# Fitting an antibody to a host attachment protein

How can an antibody grip a surface where nonpolar side chains lie among both positive and negative charges? This site on a host attachment protein from Gammaproteobacteria poses that problem: covering nonpolar groups is generally favorable, but burying a charge without a partner is costly.

Target sequence: MSNQWIVVSDAARARLFSRDAEHKLTLVDTLKHNESEAHEGDLRTGGKGEIHDSGGSGQHQADPQTTTSEKHADIFAKQVTDRLKSGLNDDAFKELVIVADPSFLGRLRDHMDNPLRDTVRKTLDKNWAQHDQQQIEKQLDNQL

Starting antibody Fv: VH: QVQLQESGPGLVAPSQSLSITCTVSGFSLSDYAVNWVRQPPGKGLEWLGMIGTGGGALYNSALKSRLSISKDNSKSQVFLKMNSLHTDDTARYYCARDSKDSFGYWGQGTTLTVSS VL: DIVLTQSPASLSASVGETVTITCRASGNAGNFLAWYQQKQGKSPQLLVYSASKLADGVPSRFSGSGSGTQYSLKINSLQPEDFGSYYCQHLIFGFATFGGGTKLEIK

This is the structural model for those sequences.
């Protein structure tokens, strides 16, 4: 069992990996930001339960849309941090590495409590959200 | 060979805007974040903000409403803009390259005086 | 946000002495703490990163240590070129914060 989780995220999708002593990644979860009630309904029916893209959009009726993309990014950052907190409470990891661009890193930071922040061993200013798992695995060996 | 150099107006009146350019060489702005730091005369260092490799920017929360950081990768330039200047903004302004959660390379800085 | 408190604010010492400068963080700073030296009229220069790792070209008489909320920079056998100001820094998630500085003067 890995003591380290790797989060690779942008404002729309996050992948959570565990990393073992041989530096191999195993996908733990994938989170997507969902702006539609239809996606919430699908999640609530409990289909496969493998990906949840609803619930994090509880701010559907936010203020005027001058900052709509910022509000969605903030909602998704909270969704990601809630999932990480759940993992921490389950003792799923002791160390956390976060890979995201600075704007989303800042949103993640703002939603973390101190116990979760204390697990962060490294943050990487890289946009790997579109990289496949093998690319991420190789790049982490160069970065860690 | 890694170099950063700041250039700016030197003297600006209160309520005007500041624009400072950081020109870099020896590295690509697509590979390293760049940070802005200022130092008022006789005082300590104050972080202003940064621009990441992908162009996302972060700002000191106390100054965020007045700051804008942008860059042009093809020109190897990072831009700091500050609006609504006060005499308290008088300082030496530095840009610095970010790596390993620290600033290993700094420009020489450029002095801004805000005076009527 | 983590606040960094440096002590002492100023310090007088003689060449050959060993001095220690401290940096206290308002919360756990982990390994995200760096130290800088700034000589008068010059840009800051990195001394220590990741709490304890010396930057390239920094003499071994400098050492950084600490974890959690308490960090120190130690300078063994002070040399004339070591006088100046010292700053600690915390940097994570893209956000940086500096301590207030410590001025090291010749006695």
């Amino acid at each position: 069992m890995s003591n380290q989780w790797i989060v690779v995220s942008d404002a729309a999708r996050a992948r959570l990996f565990s990393r073992d002593a041989e530096h191999k990644l195993t996908l733990v979860d994938t989170l997507k930001h969902n702006e539609s009630e239809a996606h919430e309904g699908d999640l609530r029916t409990g289909g496969k339960g493998e990906i949840h893209d609803s619930g994090g959009s509880g701010q559907h009726q936010a203020d005027p849309q001058t900052t709509t993309s910022e509000k969605h990014a903030d909602i998704f950052a909270k969704q990601v941090t809630d999932r990480l907190k759940s993992g921490l409470n389950d003792d799923a990891f002791k160390e956390l590495v976060i890979v995201a661009d600075p704007s989303f890193l800042g949103r993640l930071r703002d939603h973390m409590d101190n116990p979760l922040r204390d697990t962060v061993r490294k943050t990487l200013d890289k946009n790997w959200a579109q990289h496949d798992q093998q690319q991420i695995e190789k790049q982490l060996d160069n970065q860690l | 060979q890694v170099q950063l150099q700041e250039s700016g107006p030197g003297l600006v009146a209160p309520s005007q805007s500041l624009s400072i350019t950081c020109t870099v060489s020896g590295f690509s702005l697509s590979d390293y974040a760049v940070n802005w730091v200022r130092q008022p005369p006789g005082k300590g260092l104050e972080w202003l903000g940064m621009i990441g490799t992908g162009g996302g920017a972060l700002y000191n929360s106390a100054l965020k409403s007045r700051l804008s950081i942008s860059k042009d990768n093809s020109k190897s330039q990072v831009f700091l803009k500050m609006n609504s200047l006060h005499t308290d903004d008088t300082a030496r302004y530095y840009c610095a390259r970010d790596s390993k959660d620290s600033f290993g390379y700094w420009g020489q800085g450029t002095t801004l005086t805000v005076s009527s | 946000d983590i606040v960094l408190t440096q002590s002492p604010a100023s310090l007088s010492a003689s060449v050959g002495e060993t001095v220690t400068i401290t940096c206290r963080a308002s919360g756990n700073a982990g390994n995200f703490l760096a130290w800088y030296q700034q000589k008068q009229g010059k840009s800051p220069q990195l001394l220590v990163y990741s709490a304890s790792k010396l930057a390239d070209g920094v003499p071994s008489r400098f050492s950084g240590s600490g974890s959690g909320t308490q960090y120190s920079l130690k300078i063994n056998s002070l040399q004339p070129e070591d006088f100046g100001s010292y700053y600690c820094q915390h940097l994570i998630f893209g956000f940086a914060t500096f301590g207030g500085g410590t001025k090291l003067e010749i006695k």

HC and LC denote the binder's heavy and light chains, each numbered sequentially. All complexes here are modeled, and all outcomes are predictions drawn from them rather than measurements. Each trial modifies the template, the best design so far.

## Trial 1: HC G56S

HC G56, in CDR-H2, only grazes target P102. Will serine let the binder engage the target more strongly in the model?

Result: Yes, stronger binding is predicted, and this variant becomes the template. Serine lightly touches target D101, P102 and S103, while LC I92 loses its packing and LC F93 its backbone hydrogen bond to target T123. A small hydroxyl may suit this polar spot, though such light contacts explain little.

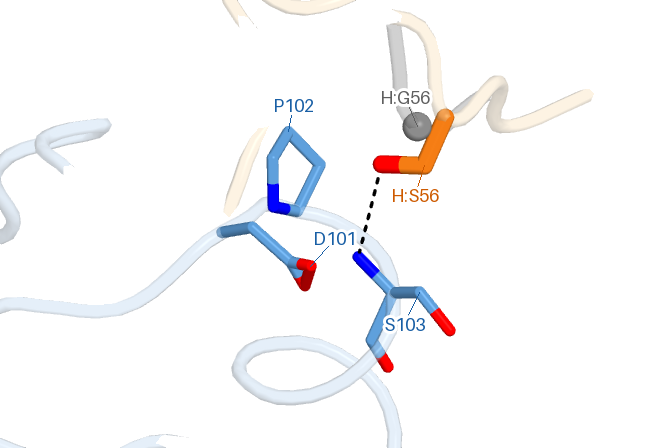
HC G56S, with the old residue gray, the new one orange, and target D101, P102 and S103 blue. In every panel, a dashed line is a polar contact in that particular model; the text counts only contacts that most of the models share.

## Trial 2: HC S56T and LC F95Y

HC S56 brushes target D101, P102 and S103, and LC F95, in CDR-L3, rests against target R109. Does predicted binding rise after both replacements?

Result: No, it falls sharply, and the template stays. The binder cannot be placed reliably. The added methyl or hydroxyl might crowd the interface, but neither is tested alone.

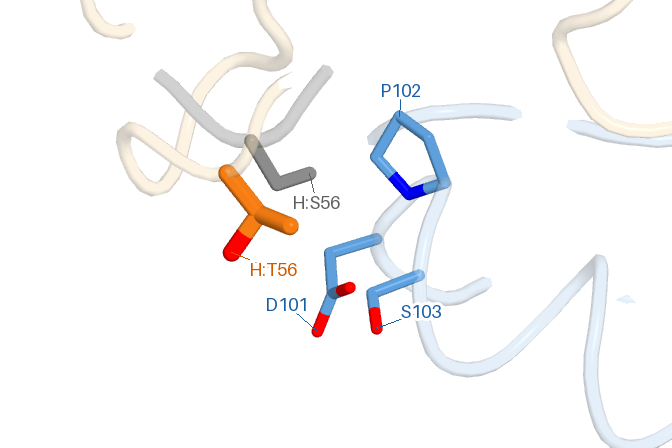
HC S56T beside target D101, P102 and S103.

## Trial 3: HC L58A and LC F95Q

HC L58, in CDR-H2, lies against target P102, and LC F95 against target R109. Does this variant retain less predicted affinity than the template?

Result: Yes, it is predicted to retain less and is dropped. Alanine scarcely reaches target P102, and glutamine finds no lasting contact. Lost nonpolar packing probably outweighs the two restored contacts with target T123.

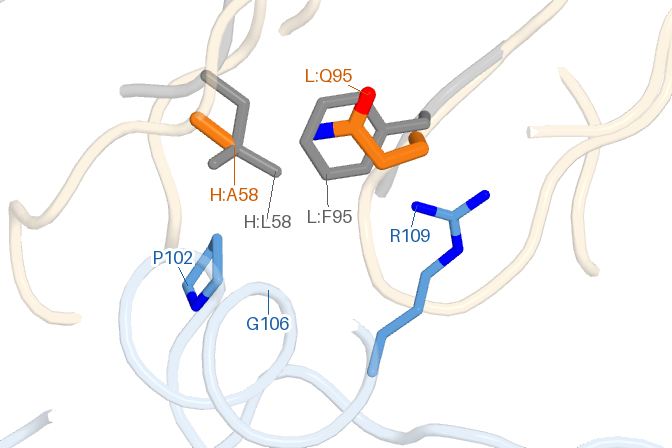
LC F95Q and HC L58A with target P102, G106 and R109.

## Trial 4: LC G30Q

LC G30, in CDR-L1, has no consistent target contact. How is predicted binding affected by glutamine?

Result: It isn't, really, so glycine stays. Glutamine hydrogen-bonds to the backbone of target R117, D118 and V120 and leans on D118, while LC F93 regains its backbone bond to target T123. The new bonds may merely repay the cost of displacing water and fixing a flexible side chain.

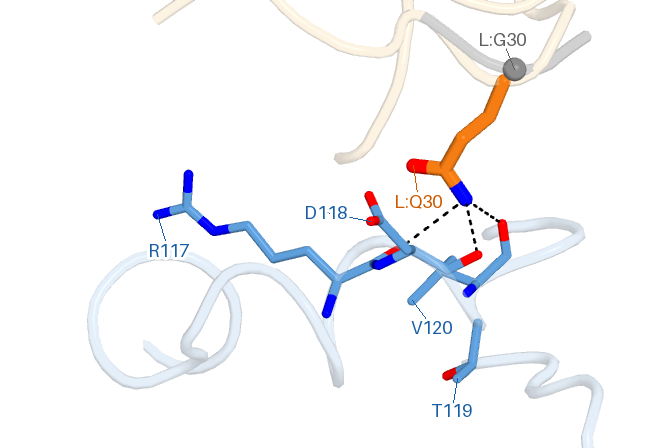
LC G30Q beside target R117, D118, T119 and V120.

## Trial 5: HC D101N

HC D101, in CDR-H3, forms a salt bridge with target K122. Will asparagine strengthen the modeled interaction?

Result: No, predicted binding is far weaker, and aspartate stays. No dependable arrangement emerges. Asparagine is similar in size but neutral, suggesting that the negative charge matters in this template.

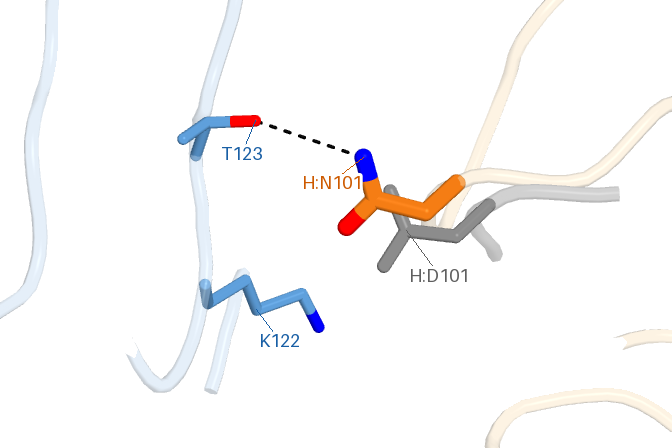
HC D101N near target K122 and T123.

## Trial 6: HC D31R and HC S56I

HC D31, in CDR-H1, grazes target K126, while HC S56 brushes target D101, P102 and S103. Does computed binding rise after these replacements?

Result: No, it falls steeply, and neither is kept. The complex is too uncertain to interpret. Arginine could repel target K126, or branched isoleucine could fit poorly in serine's place.

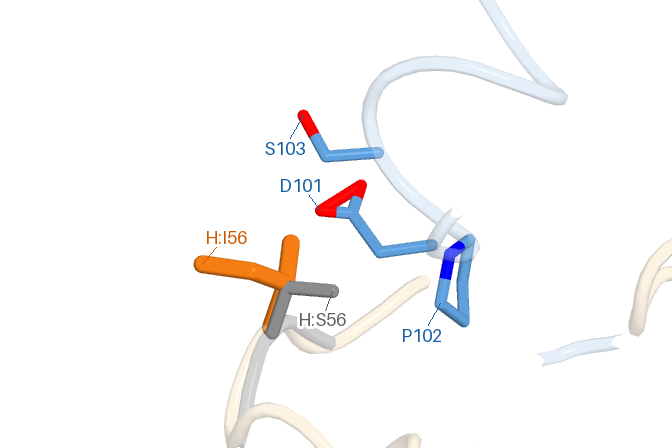
HC S56I, laid onto the template's pose, with target D101, P102 and S103.

## Trial 7: HC S56F and LC F93Y

HC S56 sits lightly against target D101, P102 and S103. LC F93, in CDR-L3, nestles among target I98, L105, R109, M112, V120 and T123. Is the variant expected to retain less affinity than the template?

Result: Yes, far less, and it is discarded. Its placement is unresolved. Burying a hydroxyl in a largely nonpolar pocket may be costly, but the bulky ring at HC 56 could equally be responsible.

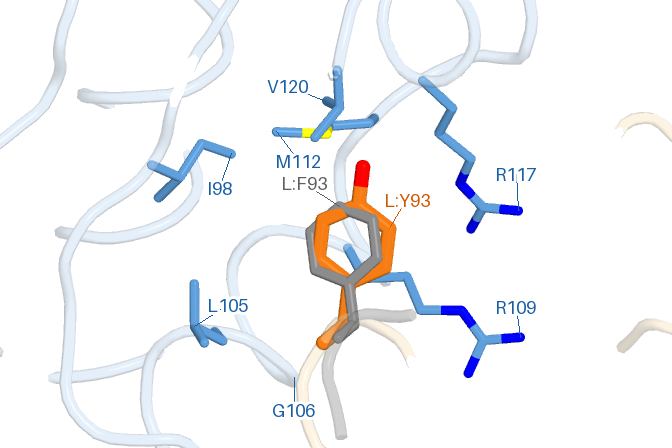
LC F93Y among target I98, L105, R109, M112 and V120.

## Trial 8: HC L58F

HC L58 contacts the ring of target P102. How is modeled binding affected by phenylalanine?

Result: Very negatively, so leucine stays. The model settles on no trustworthy complex. Phenylalanine is also nonpolar, so its size or flat shape is the likely problem.

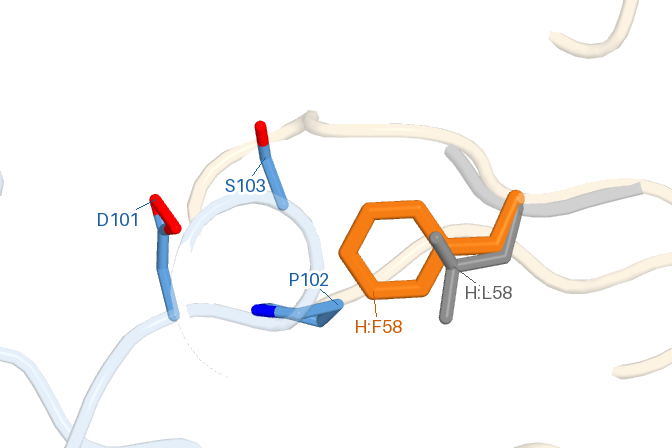
HC L58F, laid onto the template's pose, with target D101, P102 and S103.

## Trial 9: HC K100Q

HC K100, in CDR-H3, just reaches target K122. Will glutamine let the modeled binder engage more strongly?

Result: Yes, stronger binding is predicted, and this becomes the template. Glutamine lies against target L124 and D125 and hydrogen-bonds to the D125 backbone. LC I92 and F93 recover their lost contacts with target T123.

Meanwhile, HC D101 loses its salt bridge, and LC F32 leaves target V120 and K122. The new contacts, plus removal of a positive charge near target K122, plausibly outweigh these losses. The bridge itself thus appears dispensable here.

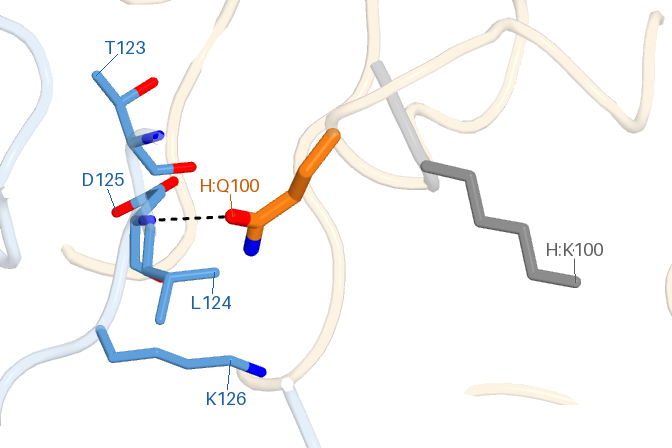
HC K100Q with target T123, L124, D125 and K126, the old binder laid onto the new pose.

## Trial 10: HC Q100V

HC Q100 touches target L124 and D125 and bonds to the latter's backbone. Does the valine variant retain less computed affinity than the template?

Result: Yes, it is predicted to retain less, and glutamine stays. Valine makes no stable contact, and LC I92 moves from target T123 to V120. Valine probably lacks the necessary reach, and its side chain cannot hydrogen-bond.

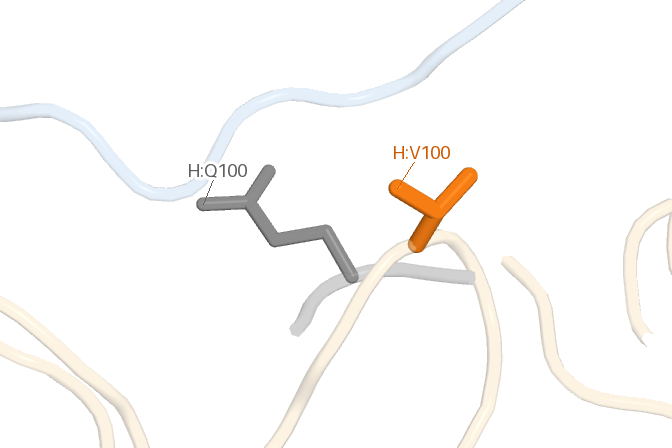
HC Q100V, with the old binder laid onto the new pose and no target residue close enough to draw.

## Trial 11: HC G52R and LC N28K

HC G52, in CDR-H2, skims target P102 and D125. LC N28, in CDR-L1, touches and hydrogen-bonds to target D118. How is predicted binding affected by these replacements?

Result: Very negatively, and the template stands. The binder docks differently: arginine contacts target D118 and V120 and bonds to their backbones, while lysine meets target P102. One possibility is that arginine cannot fit where glycine sits.

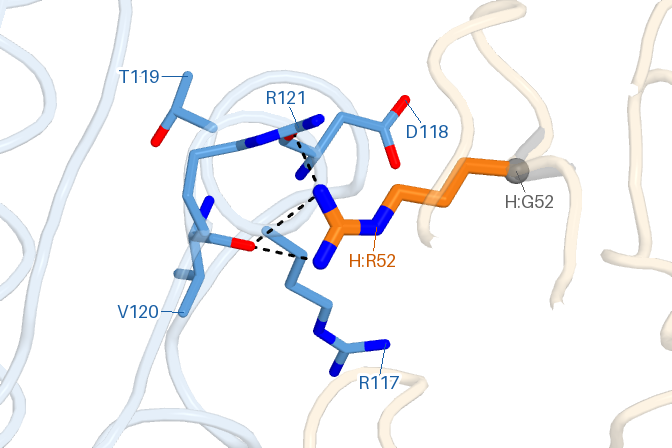
HC G52R with target R117 through R121, the old binder laid onto the new pose.

## Trial 12: HC T53Q

HC T53, in CDR-H2, presses against target D125, with hydrogen bonds involving both backbone and side chain. Does modeled binding rise with glutamine?

Result: No, it falls greatly, and threonine stays. Glutamine instead touches and bonds to target K126, and HC D98 approaches the like-charged target D125. The HC D101 salt bridge and LC F32's contact with target V120 return, but apparently cannot replace threonine's short-range bonds.

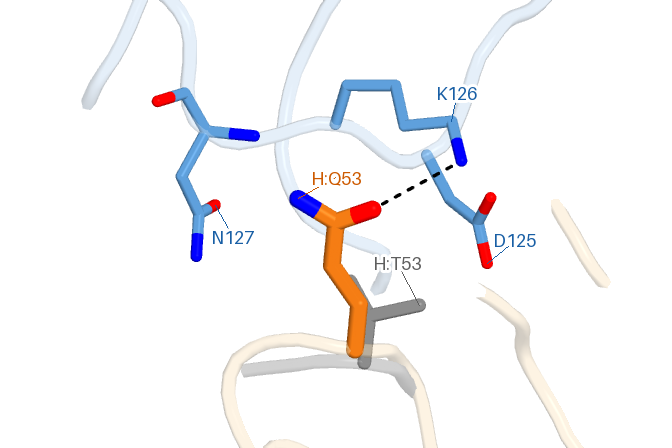
HC T53Q beside target D125, K126 and N127.

## Trial 13: HC L58I and LC I92F

HC L58 rests on target P102, and LC I92, in CDR-L3, on target T123. Does this variant retain less predicted affinity than the template?

Result: No, it is predicted to hold more and becomes the template. HC I58 keeps the contact with target P102, LC F92 covers target R117 and V120, and LC F95 adds target G106. LC F93 loses its backbone bond to target T123. Broader packing may explain the gain, but neither replacement can be credited alone.

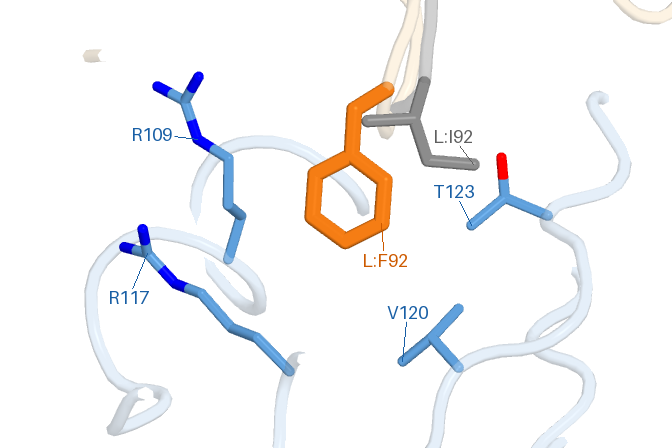
LC I92F with target R109, R117, V120 and T123.

## Trial 14: HC T53Y and LC F93I

HC T53 bonds to target D125, and LC F93 fills the pocket around target L105 and M112. Will these replacements strengthen predicted engagement?

Result: No, it is far weaker, and both are dropped. The binder shifts. Tyrosine contacts target A100, D101, K126 and N127, hydrogen-bonding to D101. Isoleucine keeps target L105, R109 and M112 and gains a backbone bond to G106, but loses I98, V120 and T123.

HC S56 loses the hydrogen bonds it makes in the template to target D101 and S103, HC I58 slides off target P102, and HC D98 nears target D125. Disturbing two anchors together is a likely cause.

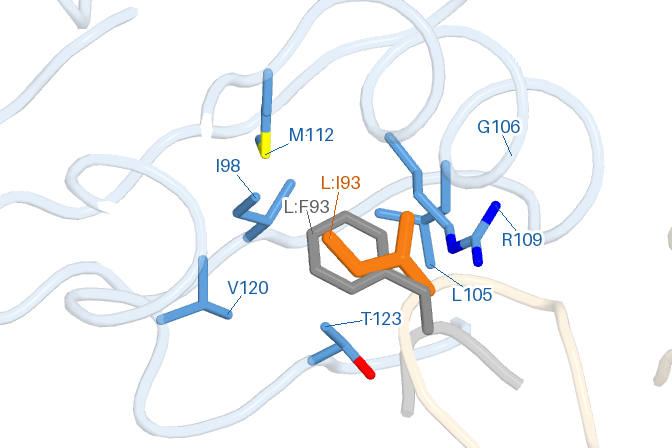
LC F93I among target I98, L105, G106, R109, M112, V120 and T123.

## Trial 15: HC G52Y and LC F32W

HC G52 grazes target P102 and D125, and LC F32, in CDR-L1, lies against target R121. Does computed binding rise after these replacements?

Result: No, it falls sharply, and the template is unchanged. No reliable complex results. Either larger side chain might obstruct the fit.

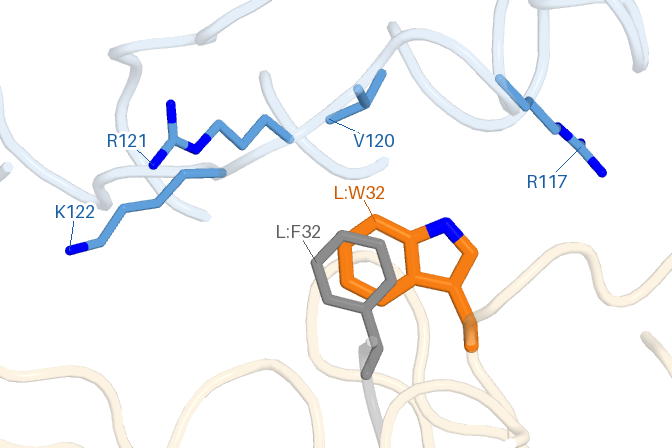
LC F32W near target R117, V120, R121 and K122.

## The final design: HC G56S, L58I and K100Q with LC I92F

The best design comes from trial 13. It has a confidently modeled interface and is predicted to bind far better than the start.

Final sequence: VH: QVQLQESGPGLVAPSQSLSITCTVSGFSLSDYAVNWVRQPPGKGLEWLGMIGTGGSAIYNSALKSRLSISKDNSKSQVFLKMNSLHTDDTARYYCARDSQDSFGYWGQGTTLTVSS VL: DIVLTQSPASLSASVGETVTITCRASGNAGNFLAWYQQKQGKSPQLLVYSASKLADGVPSRFSGSGSGTQYSLKINSLQPEDFGSYYCQHLFFGFATFGGGTKLEIK

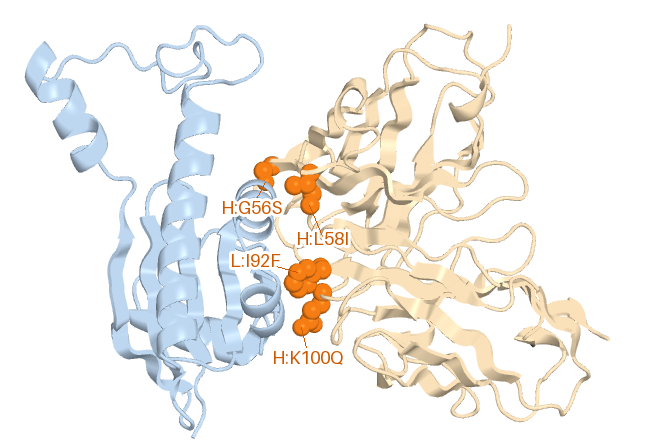
The final complex, with the target pale blue, the binder pale orange and the changed side chains as orange spheres.

## What this target wants

The predictions favor aromatic packing by the light chain. LC F93 fills the mostly nonpolar pocket, while LC F92, F95 and F32 lie against target R117, R109 and R121, respectively. On the heavy chain, HC M50 and a medium aliphatic side chain at HC 58 cover target P102.

They also favor compact polar residues: HC T53 bonding to target D125, HC S56 to target D101 and S103, and LC N28 to target D118. Glutamine outperforms lysine and valine at HC 100, although its contacts are not evident in the final model. Aspartate is the safer choice at HC 101, even though its salt bridge does not persist.

The predictions disfavor lengthening HC 53 or placing phenylalanine at HC 58. Paired replacements warn, less conclusively, against enlarging HC 52 or 56 and against altering LC F93 or F95. Extra hydrogen bonds from LC 30 bring no predicted gain.